# Side-chain changes in a minibinder against a Chloroflexota DinB family protein

Target, a DinB family protein from a Chloroflexota bacterium: MSDALAGEYGRMVGRVLNEITYSIGDLTLDELHALPIEDSTSIGFNAWHILRSADSIVHFVFHRESPVWREQGLAEAWGLPRNEQGTGMDLADVQAMRFPDVESLAAYGRDTTDAVVAKVESMDDDAFAETVSARIEGQMLELSRGAMLGQVVVSHGNQHLGYIHILRQLLGKGGASQSGLPPELR

Starting binder, 65 residues: MLTEEEKNEAYYLAQVADQELHDLGDKELSDRFGNLSRSDDPEKVVEVLKEYFGDDYKEIIKKFL

The site on the target includes helical residues F60, V61 and R70, strand residues S133, A134, R135 and M140, and loop residues R64 and P81 through E84. The binder meets it mainly with helix 1, with further contacts from helix 2. All structures and effects described here come from computation, and none has been confirmed by experiment. Each variant is compared with its parent, the best design at that point.

## Helix 1 along F60, R82 and R135

The change Q15->Y is predicted to bind far worse than the starting design. In the parent, Q15 lies in helix 1 against target F60 and N83. With tyrosine there, the binder has no reliable placement on the target. A rigid ring may need more room than the flexible glutamine does.

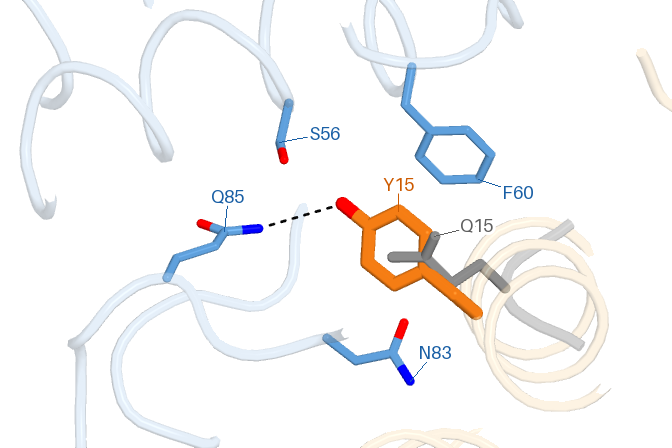
Q15->Y beside target S56, F60, N83 and Q85, with the old side chain in gray, the new one in orange and target residues in blue. Dashes in these pictures mark polar contacts in a single prediction; the text goes by what most predictions agree on, which may be fewer bonds.

A variant combining E4->R, Q15->W and R38->E is a poorer predicted binder. Binder E4, early in helix 1, forms a salt bridge with target R82 while lying near the like-charged E76. R38, in helix 2, only grazes target E84, R135 and G138. The variant reverses both charges and puts a still larger ring at position 15. Its bound arrangement is uncertain, and the effects of the three changes cannot be separated.

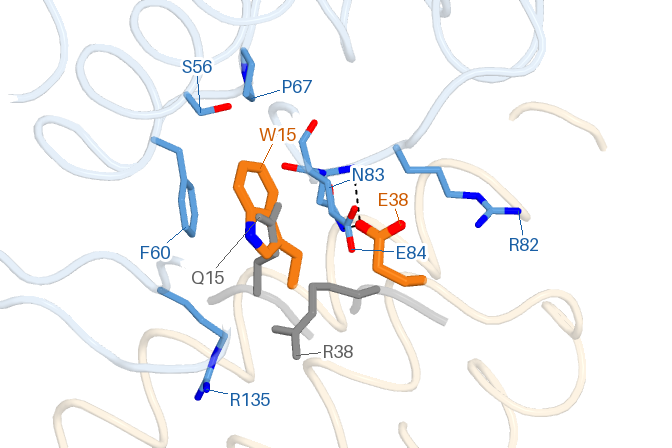
Q15->W and R38->E with target S56, F60, P67, R82, N83, E84 and R135.

D18->V is expected to reduce affinity sharply. Binder D18, in helix 1, rests against target R135 and forms a salt bridge with it. Valine has no charge to offer the arginine and is poorly suited to helices. Either property could explain why no dependable complex emerges.

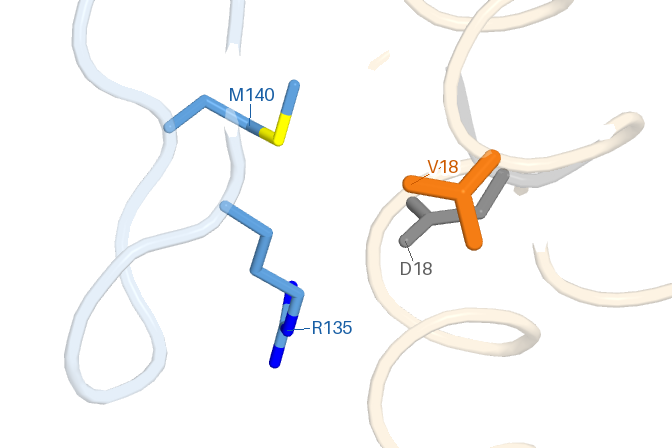
D18->V near target R135 and M140.

Together, Q15->Y, V16->M and H22->A are strongly disfavored by the calculation. In the parent, V16 touches target F60, while H22, farther along helix 1, contacts M140 and hydrogen bonds to E142. Alanine cannot make that bond, and methionine lengthens the side chain facing F60. The binder again lacks a credible position, but Q15->Y does this alone, so the variant says little about the other two changes.

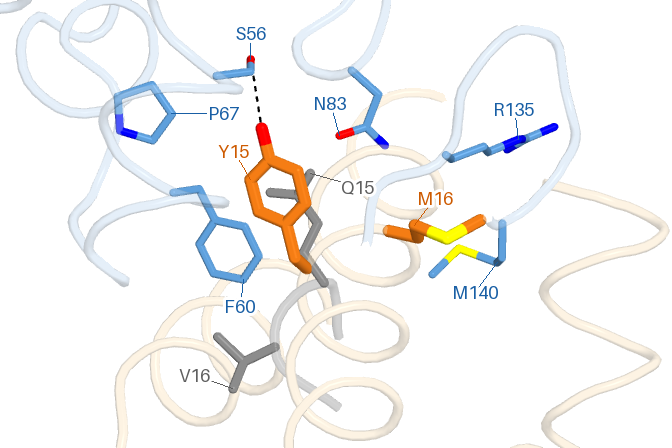
Q15->Y and V16->M with target S56, F60, P67, N83, R135 and M140.

## The surface around F60, R64 and the strands

D23->E leaves predicted binding about the same. In helix 1, D23 hydrogen bonds to target S133, whereas the longer glutamate forms a salt bridge with R64. A backbone hydrogen bond between binder N8 and target R70 also disappears. The gain and losses appear to cancel, and the starting design remains the parent.

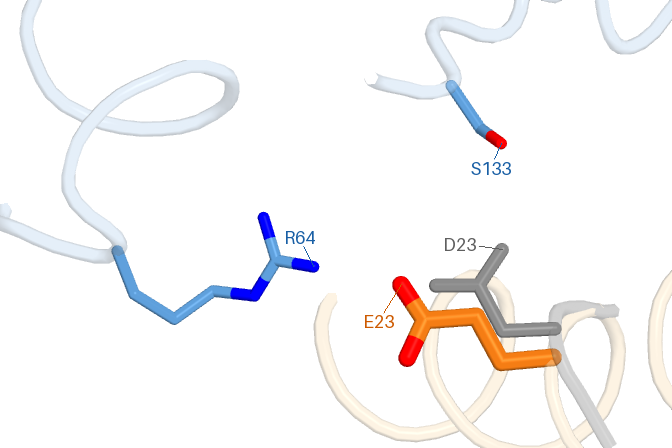
D23->E with target R64 and S133.

Q19->Y is predicted to bind far better. Binder Q19, in helix 1, contacts target F60, R64 and M140 and hydrogen bonds to the backbone of S133. Tyrosine keeps the packing and extends it to V61, A134 and R135, with its hydrogen bond now going to the R135 backbone. The ring probably fills a largely nonpolar patch between the target's helix and strands while its hydroxyl finds a polar partner. Although the bond between binder N8 and target R70 is lost here too, this variant becomes the parent.

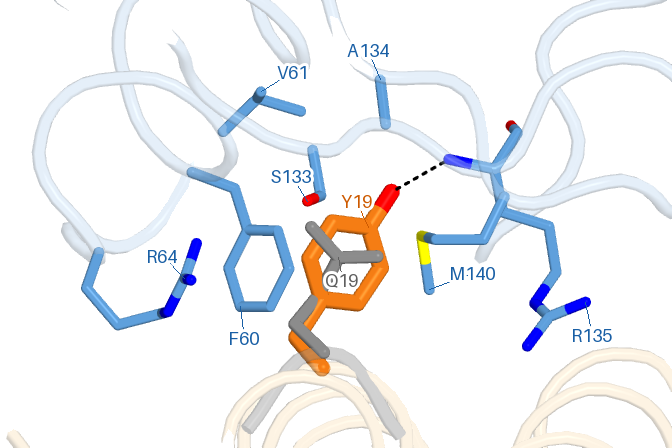
Q19->Y among target F60, V61, R64, S133, A134, R135 and M140.

On the new parent, Q15->F is predicted to destabilize the complex severely. Q15 still lies against target F60, and replacing it with phenylalanine leaves the binder without a trustworthy placement. Because phenylalanine and tyrosine behave alike here, the likely problem is the bulk of the ring and not the hydroxyl.

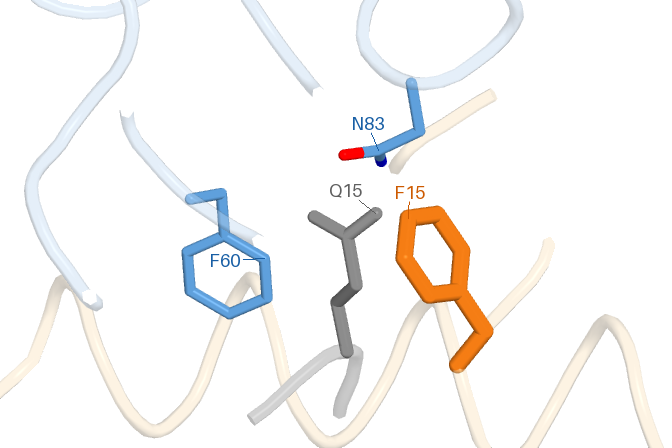
Q15->F beside target F60 and N83.

The combination of Q15->S, Y19->Q and H22->F is predicted to bind worse. The binder adopts a different orientation, in which S15 has no consistent partner and Q19 touches only target F60. F22 lies against F60, R64, E65 and S66, whereas H22 contacts M140 in the parent. Removing the tyrosine plausibly contributes, but this variant cannot show what serine or phenylalanine would do alone.

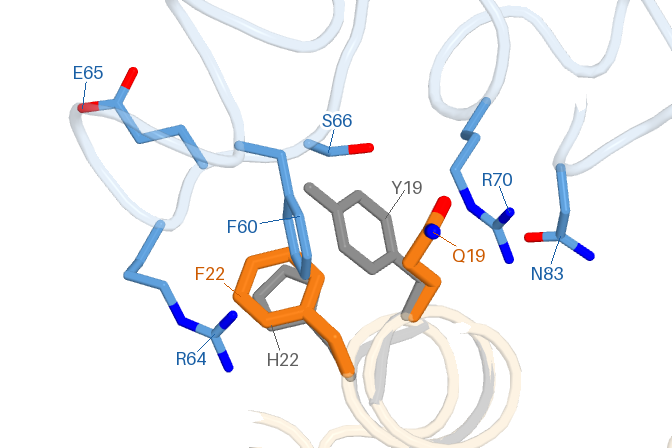
Y19->Q and H22->F with target F60, R64, E65, S66, R70 and N83, with the old binder laid onto the new pose.

## Charged and polar partners along helix 1

E4->K, D18->Q and H22->S together give a much poorer predicted binder. Lysine cannot replace the salt bridge from E4 to target R82, glutamine removes the charge facing R135, and serine offers less surface to M140. No convincing bound arrangement is found. The result is consistent with a need for acidic partners at these arginines, though it isolates none of the changes.

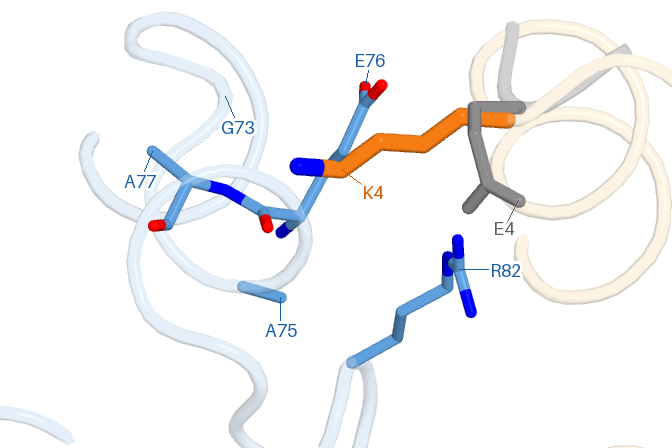
E4->K near target G73, A75, E76, A77 and R82, with the variant laid onto the earlier design's pose.

N8->D is expected to enhance affinity. In the parent, this helix 1 asparagine makes only marginal contact with target R70 and R82. Aspartate rests against R70 and forms salt bridges with both arginines. Since the two side chains are nearly the same size and shape, the added negative charge is the likely cause. D8 is carried forward alongside Y19.

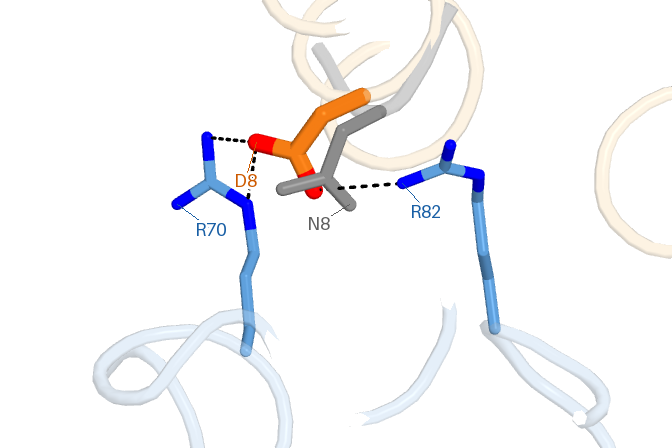
N8->D with target R70 and R82.

The calculation strongly disfavors Y19->E. Glutamate forms a salt bridge with target R64 and still touches F60 and M140, but it gives up V61, A134 and R135, including the backbone hydrogen bond. Elsewhere, binder H22 loses a hydrogen bond to target S133, and binder R38 no longer lies against E84 or near the like-charged R135. A salt bridge seems a poor exchange for the ring, perhaps also because it brings a carboxylate against nonpolar residues.

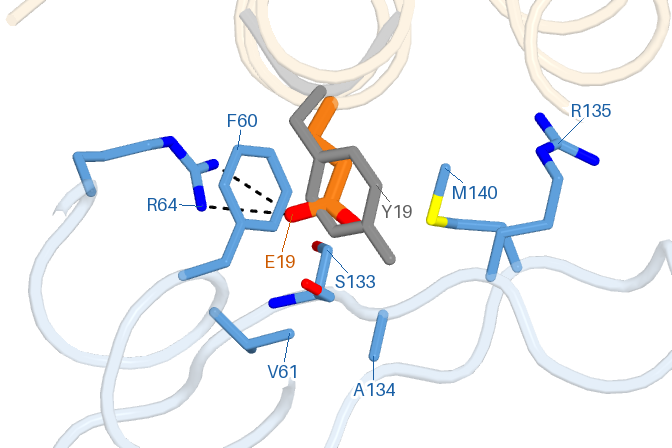
Y19->E among target F60, V61, R64, S133, A134, R135 and M140.

E5->K has essentially no effect on predicted binding. Position 5 is in helix 1, but neither side chain makes a lasting contact with the target, which probably explains why the charge reversal is tolerated. The parent keeps E5.

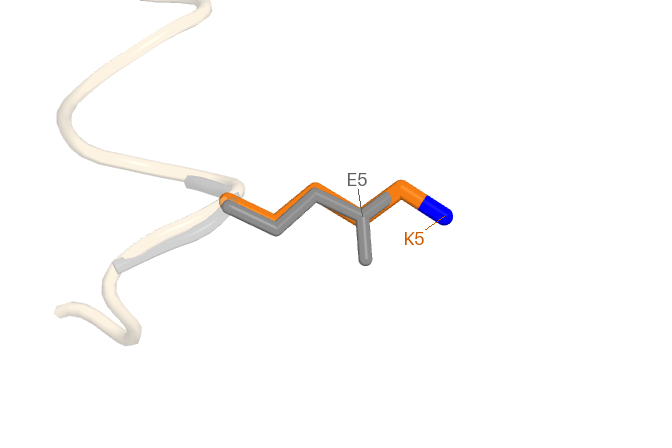
E5->K, with no target residue close enough to be drawn.

## The R82 loop and the neighboring F60 and R70 surfaces

A variant with Y11->L, D40->E and D55->E is predicted to stabilize the complex. In helix 1, L11 keeps the contact that Y11 makes with target R82 and adds a hydrogen bond to N83 through its own backbone. D40, in a binder loop, has no stable partner, whereas E40 reaches target P81 and hydrogen bonds to the R82 backbone. Position 55, also in a loop, stays off the target with either residue. The new contacts suggest a closer fit to the target loop, but no single change can be credited. All three pass into the parent.

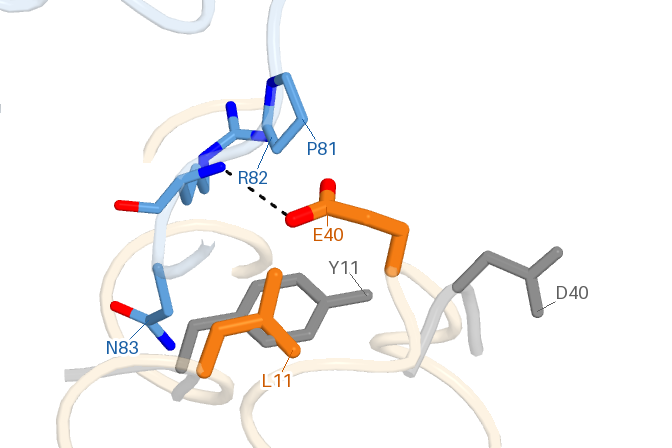
Y11->L and D40->E with target P81, R82 and N83.

Y19->M is a poorer predicted binder. Methionine contacts target F60, R64, S133 and M140, and binder D18 gains packing against R135. However, position 19 no longer reaches V61, A134 or R135, and the hydrogen bond is gone. Nonpolar character alone appears insufficient, as glutamine, glutamate and methionine all cover less of this patch than tyrosine does.

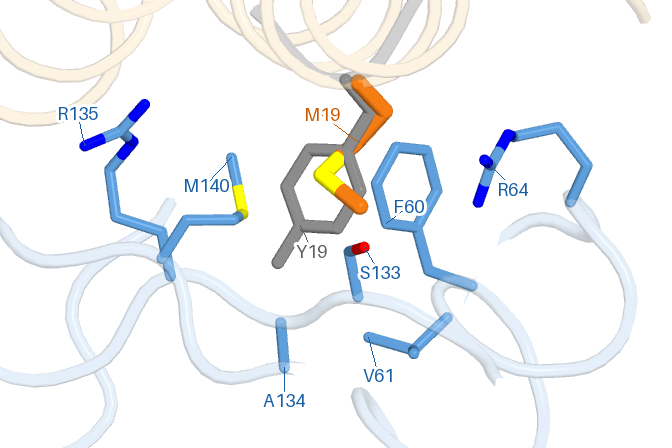
Y19->M among target F60, V61, R64, S133, A134, R135 and M140.

The reversion D8->N is expected to reduce affinity. Asparagine remains against target R70 and R82 but forms neither salt bridge. With packing retained, this comparison supports charge as the reason aspartate is preferred, and D8 stays.

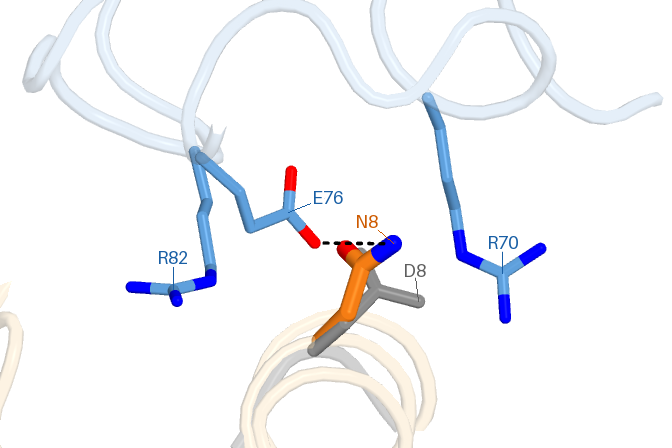
D8->N near target R70, E76 and R82.

## The resulting interface

The best design carries N8->D, Y11->L, Q19->Y, D40->E and D55->E. It is predicted to bind far better than the starting design, and its interface is modelled with confidence.

Final binder: MLTEEEKDEALYLAQVADYELHDLGDKELSDRFGNLSRSEDPEKVVEVLKEYFGEDYKEIIKKFL

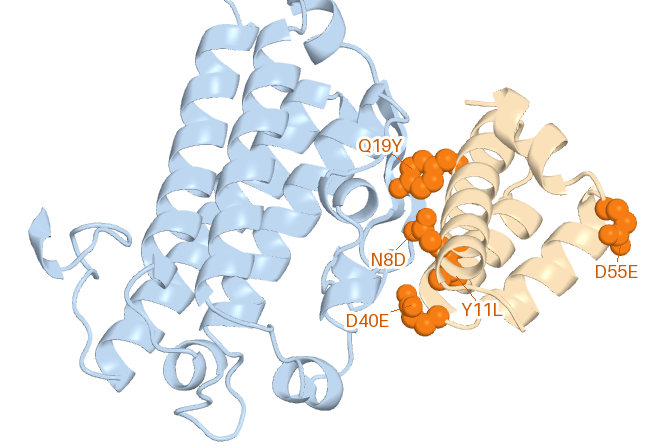
The whole final complex, with the target in pale blue, the binder in pale orange and side chains that differ from the start as orange spheres.

The predictions favor a binder that combines aromatic packing with acidic partners for the target's arginines. At binder position 19, tyrosine is the best residue tried, spanning target F60, V61, R64, A134, R135 and M140 and bonding to the R135 backbone. Position 8 favors aspartate, which pairs with R70 and R82, and position 18 favors keeping the aspartate that faces R135. L11 and E40 engage the loop from P81 to N83, although their support comes only from a combined variant.

Around these positions, binder Y12, Q15 and V16 cover target F60, and H22 meets S133, M140 and E142. Binder E4, E20 and D31 pair with target R82, R64 and R135, respectively, though none is tested alone. The calculations argue against aromatic rings at position 15, flexible substitutes for Y19, and removal of the negative charge at position 8 or 18. E5->K and D23->E are tolerated but bring no predicted gain.